# Substitutions in a nanobody designed against acyl carrier protein

Target, acyl carrier protein from Bacillaceae: MEINNECFIKILKQFVKQDIEDNWETNLGDLGIDSMASIEVLLEIEENYNISFPDELLTADTFSSAKSLWESLELLLVNEGSENEGIV

Starting nanobody, numbered sequentially like the target: QVQLQESGGGLVQPGGSLRLSCTASESIDSAYRIGWYRQISGKERELVARIRIVNDRTDYSDSVKGRFTITRDNTKNTVYLQMNSLKRGDTAVYYCNAIYFKGGNVEAIWGQGTQVTVSS

Computed backbone of the complex, before any changes:
């Protein structure tokens, strides 16, 4: 893991009161993230990291937990090298 | 279920233009993102262009930048791909794709495709 997740965690903290690191694998719906919040999280991620999720990654499984969402994002960041817009 | 219908494909000479249409069975105002992919014979489907509906942010593949333009008309529930300066390498089946968030779910919807052939 070469890419830190501080920006990602900061984004999720806007929508979740619980500690993200303690709830890394907890279902995001159980943490209070509904469909509207999921849209806002996705928008914030794409804007802050200056990336666009490929359609095949926009699934219920990807949005199931902070872990699954981060792993999908991390894969994109490694492949694109789009660190200029995110936290470096 | 949201359905997507592509149209506007056809045969065109190199240097020519075509405009593709993708019409949705529901309002595109509720989509997160709509775009176009193409499949060149014998290759994997690849992104051509897409538009994020909330803020009109667009992404284009490098191979089409400056030649293709994606736009939308919400009154017709339609997204367009204007293809200019077409090249033989643009020959492919073009597919529309849309991402919707409905009922707490993320849904990816695909059209059936429209053929574009660039040949003299």
């Amino acid at each position: 893991m070469e890419i830190n997740n501080e920006c990602f965690i900061k984004i999720l903290k806007q929508f979740v009161k619980q500690d993200i690191e303690d709830n890394w694998e907890t279902n995001l719906g159980d943490l209070g993230i509904d469909s509207m919040a999921s849209i806002e999280v996705l928008l914030e991620i794409e804007e802050n990291y200056n990336i666009s999720f490929p359609d095949e990654l926009l699934t219920a499984d990807t949005f199931s937990s902070a872990k699954s969402l981060w792993e999908s994002l991390e894969l994109l960041l490694v492949n694109e090298g789009s660190e200029n817009e995110g936290i470096v | 279920q949201v359905q997507l219908q592509e149209s506007g494909g056809g045969l065109v000479q190199p240097g020519g233009s075509l405009r593709l249409s993708c019409t949705a069975s529901e309002s595109i105002d509720s989509a997160y993102r709509i775009g176009w992919y193409r499949q060149i014979s014998g290759k994997e489907r690849e992104l051509v262009a897409r538009i994020r509906i909330v803020n009109d942010r667009t992404d284009y593949s490098d191979s089409v930048k400056g030649r293709f333009t994606i736009t939308r008309d919400n009154t017709k529930n339609t997204v367009y791909l204007q293809m200019n300066s077409l090249k033989r390498g643009d020959t492919a089946v073009y597919y529309c794709n849309a991402i919707y968030f409905k009922g707490g779910n993320v849904e990816a919807i695909w059209g059936q495709g429209t053929q574009v052939t660039v040949s003299s």

All structures and binding outcomes reported here were computed, not measured.

## 1. F101→I and N105→F

In the binder's CDR3, F101 packed against target S38, I39 and L42, while N105 only grazed target S35. With F101→I and N105→F, predicted affinity fell sharply from that of the starting design, the first incumbent. No reliable bound arrangement emerged. Losing the aromatic ring may have mattered, but the two effects could not be separated.

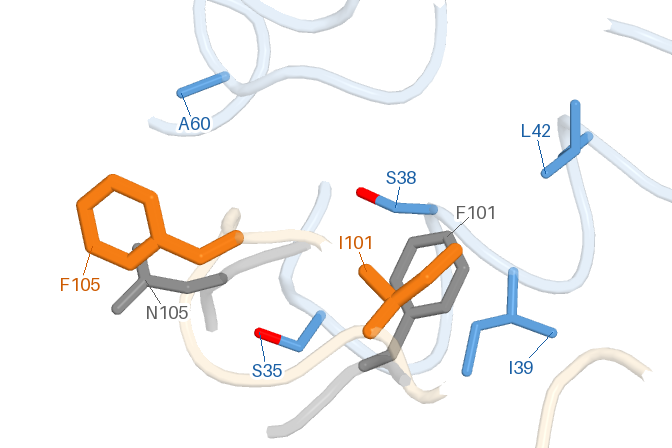
F101→I and N105→F near target S35, S38, I39 and L42, with old side chains in gray, new ones in orange and target residues in blue. Here and below, any dashes link polar atoms that lie close in one sampled model; a bond that most other predictions lack is treated as absent in the text.

## 2. A31→I

Binder A31, in CDR1, had no persistent contact with the target. Benchmarked against the incumbent, the A31→I design ranked higher for predicted binding and replaced it. I31 made no lasting contact either. Binder N97 gained a hydrogen bond to target D55, and binder D59 lost one to target S52. Any benefit was presumably indirect, perhaps through loop shape.

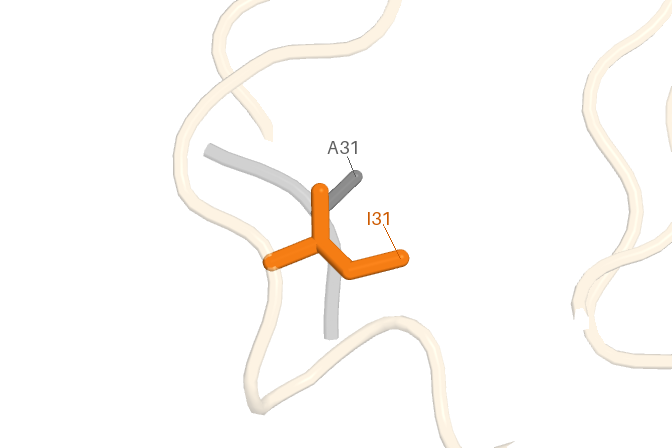
A31→I, with no target residue near enough to be drawn.

## 3. R33→L

Binder R33, in CDR1, formed salt bridges with target E46 and D55 and hydrogen bonds with target S52 and the F53 backbone. The R33→L design was predicted to be a much weaker binder than the incumbent. It could not be placed confidently on the target, probably because leucine offers neither charge nor side-chain hydrogen bonds to this acidic patch.

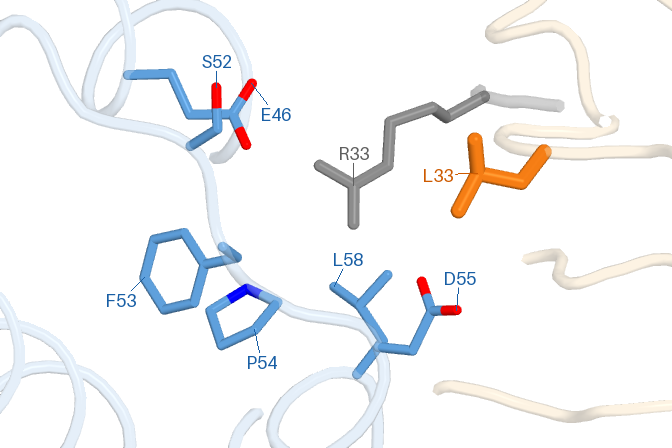
R33→L near target E46, S52, F53 and D55.

## 4. R57→K and F101→L

Binder R57, in CDR2, formed a salt bridge with target E47, and binder F101 lay against target S35, S38, I39, L42 and F63. With R57→K and F101→L in place, the design was predicted to underperform the incumbent badly. Its binding mode was uncertain. Lysine retained the charge, which tentatively pointed to the lost ring, though neither substitution was tested alone.

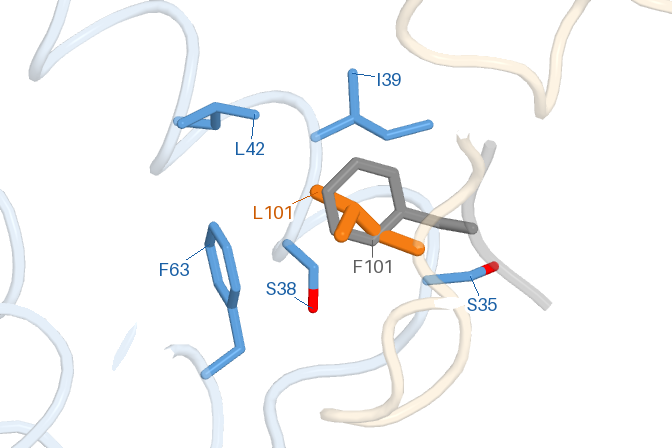
F101→L near target S35, S38, I39, L42 and F63.

## 5. R50→P and N105→S

Binder R50, in CDR2, hydrogen-bonded to target S52, and binder N105 lay at the edge of target A60. R50→P with N105→S was flagged for a large predicted loss of affinity. No dependable complex was obtained. Proline removes a hydrogen-bond donor and can distort a β-strand, making it the likelier, though unproven, cause.

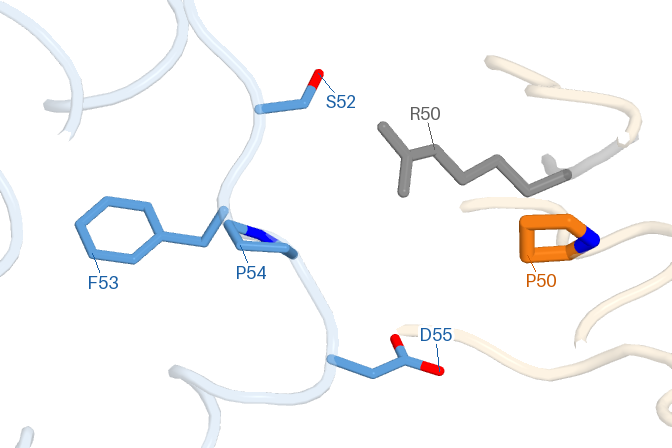
R50→P near target S52, F53, P54 and D55.

## 6. R57→N and G103→I

Binder R57 paired with target E47, and the backbone of G103, in CDR3, hydrogen-bonded to target S35. With R57→N and G103→I, computed affinity dropped steeply. The binder's position was unresolved. Asparagine could not keep the salt bridge, and β-branched isoleucine may have strained the loop; either could have been responsible.

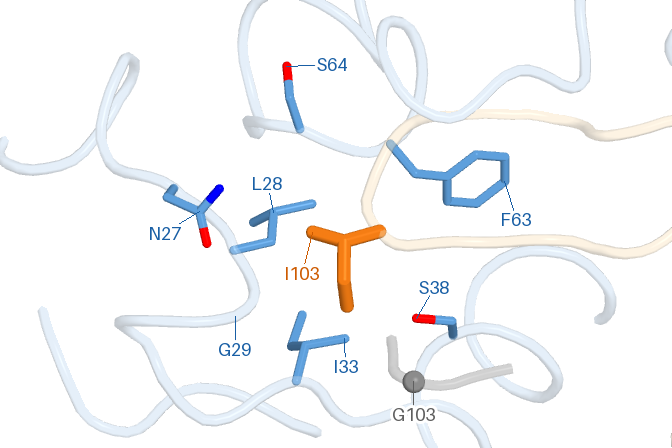
G103→I, overlaid on the incumbent's pose, near target L28, G29, I33, S38 and F63.

## 7. Y32→L and R52→I

Binder Y32, in CDR1, packed against target I39, L42, L43 and E46 and hydrogen-bonded to E46. Binder R52, in CDR2, contacted target L43 and formed salt bridges with E46 and E47. The Y32→L, R52→I design ranked far below the incumbent for predicted binding. It yielded no credible pose, plausibly because two aliphatic residues had replaced polar partners of the helix's glutamates.

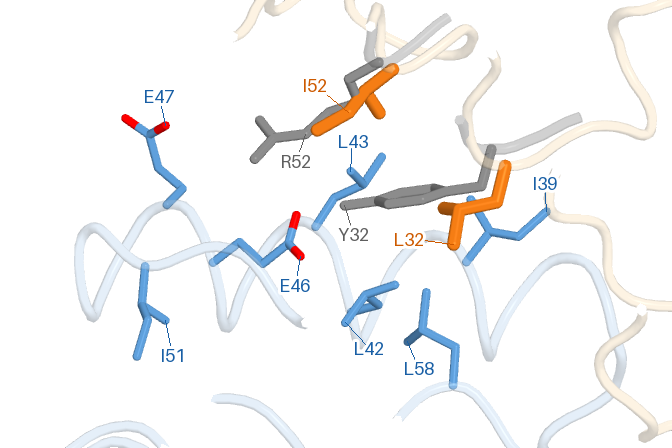
Y32→L and R52→I near target I39, L42, L43, E46 and E47.

## 8. V54→L and G104→T

Binder V54, in CDR2, rested on target L43, and the backbone of G104, in CDR3, hydrogen-bonded to target S35. The V54→L, G104→T design was modelled as a much stronger binder and became the incumbent. L54 reached target M36 and I39 as well as L43, while T104 packed against target L28 and I33.

Elsewhere, binder Y32 reached target L58, binder R50 paired with target D55, and the hydrogen bond to target S52 passed from binder R33 to R52. Binder R52 and R57 lost their salt bridges to target E47. Broader nonpolar packing apparently outweighed those losses, though each substitution's share was unclear.

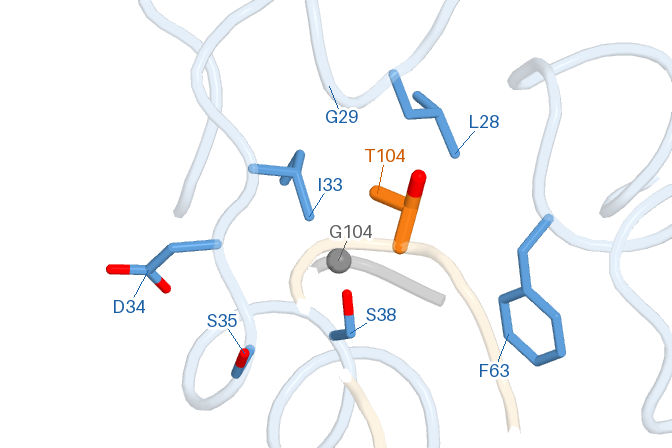
G104→T near target L28, I33, S35, S38 and F63.

## 9. Y32→Q and T104→G

Binder Y32 contacted target I39, L42, L43, E46 and L58, and binder T104 contacted target L28 and I33. With Y32→Q and T104→G, the design fell far short of the incumbent in predicted binding. No trustworthy interface was modelled. Glutamine lacks the ring's flat surface and glycine has no side chain, so packing probably suffered at both sites.

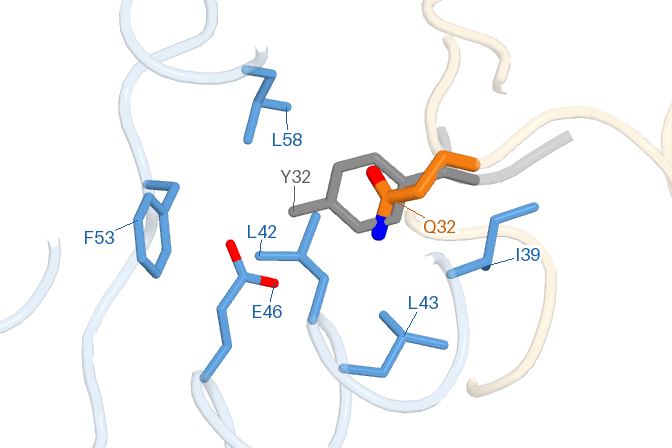
Y32→Q near target I39, L42, L43, E46 and L58.

## 10. G103→R and V106→A

The backbone of binder G103 hydrogen-bonded to target S35 and S38, while V106, also in CDR3, packed against target L58, T59 and F63. G103→R with V106→A registered as roughly neutral for predicted affinity and was not retained. R103 kept both backbone bonds, and A106 touched only target L58. Valine's extra contacts seemed dispensable, unless arginine offset their loss.

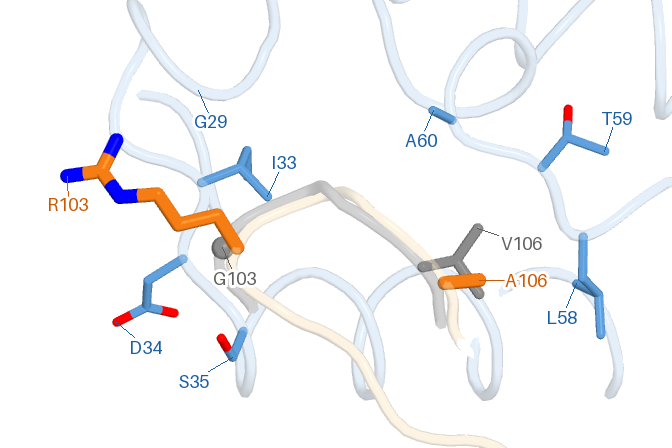
G103→R and V106→A near target I33, D34, S35, L58 and T59.

## 11. G103→S

Binder G103 engaged target S35 and S38 through its backbone alone. With G103→S, predicted affinity stayed about where it was, and the incumbent stood. Serine preserved those bonds and added one to the backbone of target I33. An exposed hydrogen bond may gain little because it replaces bonds to water.

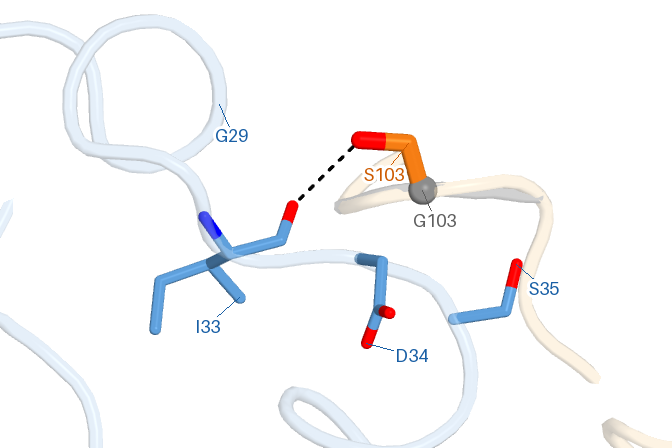
G103→S near target G29, I33, D34 and S35.

## 12. R33→G and F101→V

Binder R33 bridged target E46 and D55 and bonded to the F53 backbone. Binder F101 packed against target S35, S38, I39, L42 and F63, with a backbone hydrogen bond to S35. The R33→G, F101→V design ranked far lower than the incumbent for computed binding. G33 made no stable contact, V101 touched only target I39, and binder Y32 lost contact with that residue. Stripping both a charged and a nonpolar anchor likely explained the decline.

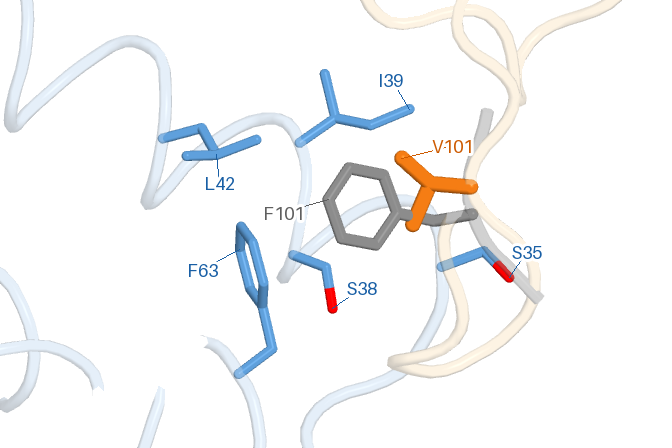
F101→V near target S35, S38, I39, L42 and F63.

## 13. D29→L and N55→R

Binder D29, in CDR1, only brushed target M36, and binder N55, in CDR2, packed against target L43. The D29→L, N55→R design was predicted to be a stronger binder and became the incumbent. L29 remained peripheral, whereas R55 formed salt bridges with target E40, E44 and E47 and packed along L43 and E47. Binder R33 lost its bonds to target E46 and F53, and binder Y32 lost target L58.

Arginine's reach into the glutamate cluster was the most evident explanation, although removing an aspartate near an acidic target may also have helped.

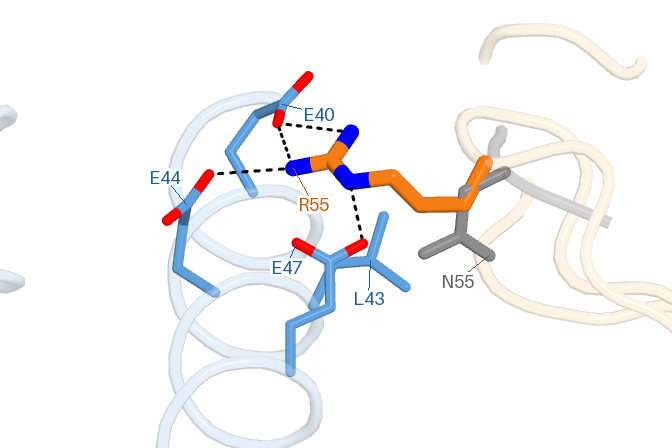
N55→R near target E40, L43, E44 and E47.

## 14. N105→D

Binder N105 made only glancing contact with target A60. With N105→D in place, the design roughly matched the incumbent in predicted binding and was not kept. D105 was equally marginal, suggesting that its charge lay too far outside the interface to matter.

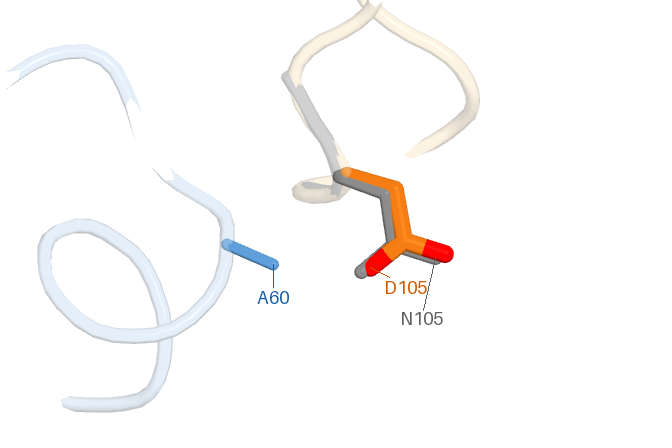
N105→D near target A60.

## 15. F101→L and V106→P

Binder F101 spanned target S35, S38, I39, L42 and F63, and binder V106 covered target L58, T59 and F63. F101→L with V106→P was flagged for a predicted affinity loss. P106 kept valine's contacts. L101 retained the backbone bond to target S35 but no longer packed against S35 or F63. Binder Y32, R33 and Y37 gained contacts with target L58, F53 and D55, respectively, evidently without compensating. Poorer filling at binder position 101 was plausible, as was strain from proline.

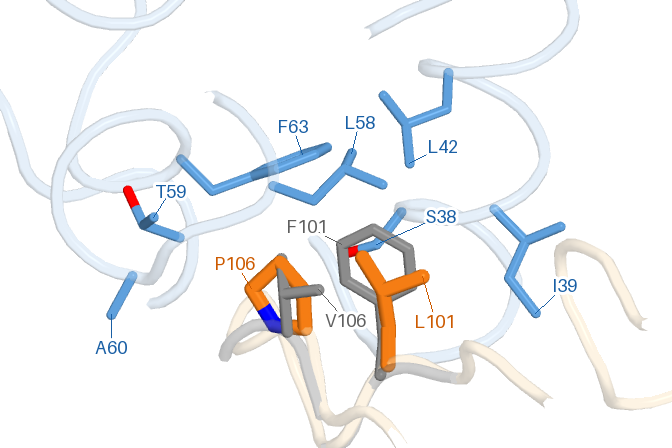
F101→L and V106→P near target S38, I39, L42, L58, T59 and F63.

## 16. Y32→W and G103→N

Binder Y32 packed against target I39, L42, L43 and E46 and hydrogen-bonded to E46, while the binder G103 backbone bonded to target S35 and S38. With Y32→W and G103→N, predicted affinity fell substantially. W32 added target L58 but lost the hydrogen bond; N103 kept its backbone bonds and touched target D34.

Binder R50 and I99 gained contacts with target D55, but binder R52 lost target L43 and S52, and binder R55 lost target E40. Since position 103 had tolerated arginine and serine, the bulky tryptophan, perhaps displacing CDR2, was the likelier cause.

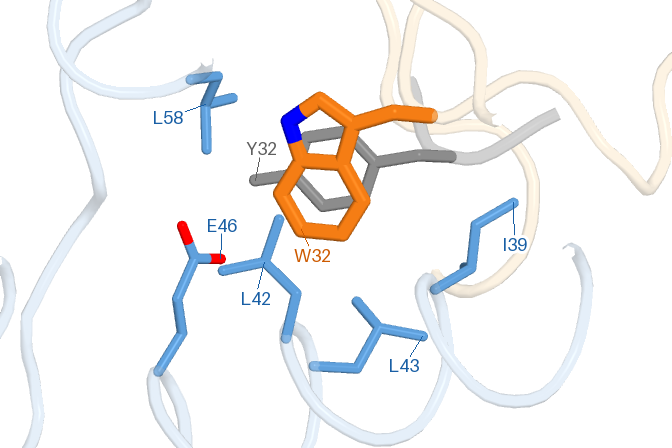
Y32→W near target I39, L42, L43, E46 and L58.

## 17. R52→Y

Binder R52 packed against target L43, paired with E46 and hydrogen-bonded to target S52. The R52→Y design ranked about equally with the incumbent for predicted binding and did not replace it. Y52 kept only the L43 contact, suggesting that the polar bonds contributed little here or that ring packing made up for them.

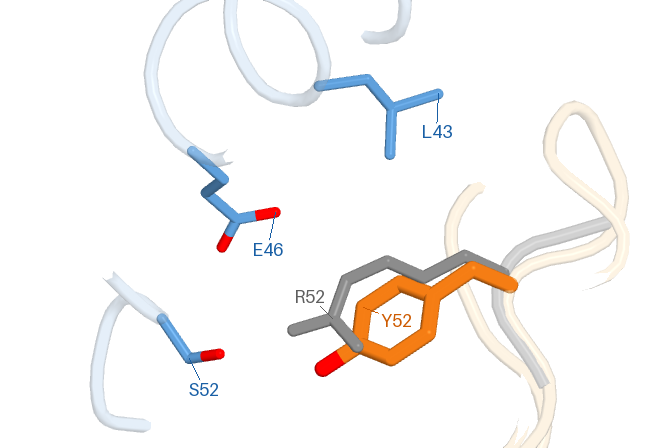
R52→Y near target L43, E46 and S52.

## 18. T104→G

Binder T104 packed against target L28, I33 and F63. The T104→G design was predicted to be a weaker binder than the incumbent. G104 only skimmed target I33, S35, S38 and F63, and binder G103 lost its backbone bond to target S38. This isolated reversion supported a contribution from threonine, probably by filling a nonpolar recess and steadying the loop.

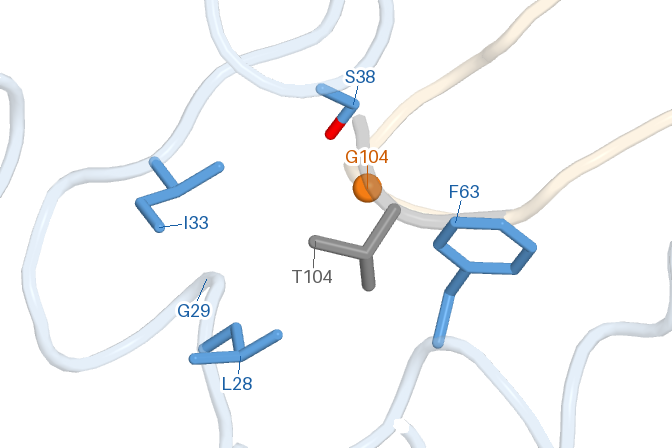
T104→G near target L28, G29, I33, S38 and F63.

## 19. F101→W

Binder F101 lay against target S35, S38, I39, L42 and F63, its backbone bonded to S35. With F101→W in place, the design underperformed the incumbent in predicted binding. W101 touched the same residues and kept the bond, so the contacts did not explain the loss. The larger ring may have fitted less comfortably.

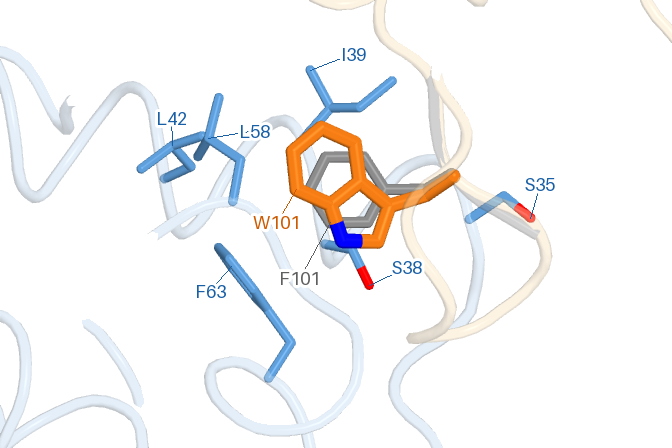
F101→W near target S35, S38, I39, L42 and F63.

## Final design and target preferences

Design 13 was the best overall, carrying D29→L, A31→I, V54→L, N55→R and G104→T. Its interface was modelled with confidence, and its predicted binding far exceeded that of the starting nanobody.

Final sequence: QVQLQESGGGLVQPGGSLRLSCTASESILSIYRIGWYRQISGKERELVARIRILRDRTDYSDSVKGRFTITRDNTKNTVYLQMNSLKRGDTAVYYCNAIYFKGTNVEAIWGQGTQVTVSS

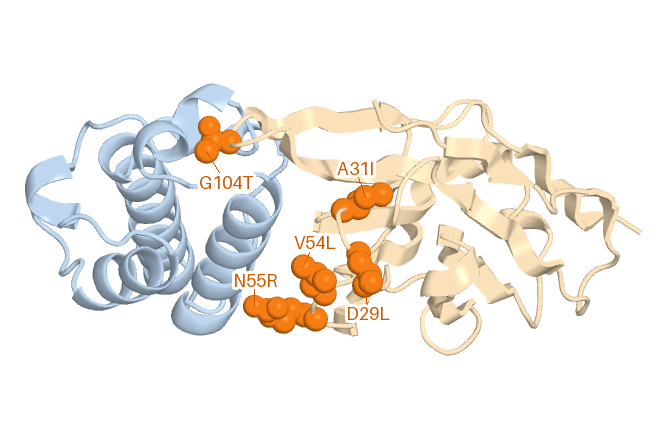
The final complex, with the target in pale blue, the binder in pale orange and side chains that differ from the start as orange spheres.

The predictions favored close nonpolar packing bordered by positive charge. Binder F101 and Y32 covered the target's I39–L42 helical surface, with tyrosine also hydrogen-bonding to target E46. Every design replacing either ring fared worse, though only F101→W did so in isolation. Binder T104 supplied a compact side chain for target L28, I33 and F63, and binder L54 added nonpolar contact at target L43. The acidic border favored arginine at binder position 33, facing target D55, and apparently at 55, facing target E40, E44 and E47.

Binder positions 52, 103, 105 and 106 tolerated some substitutions without predicted gain, and the backbone bonds from 103 to target S35 and S38 persisted in those designs. The predictions argued against resizing the two aromatic anchors, removing the charge of binder R33, returning position 104 to glycine and, less certainly, placing proline at binder position 50.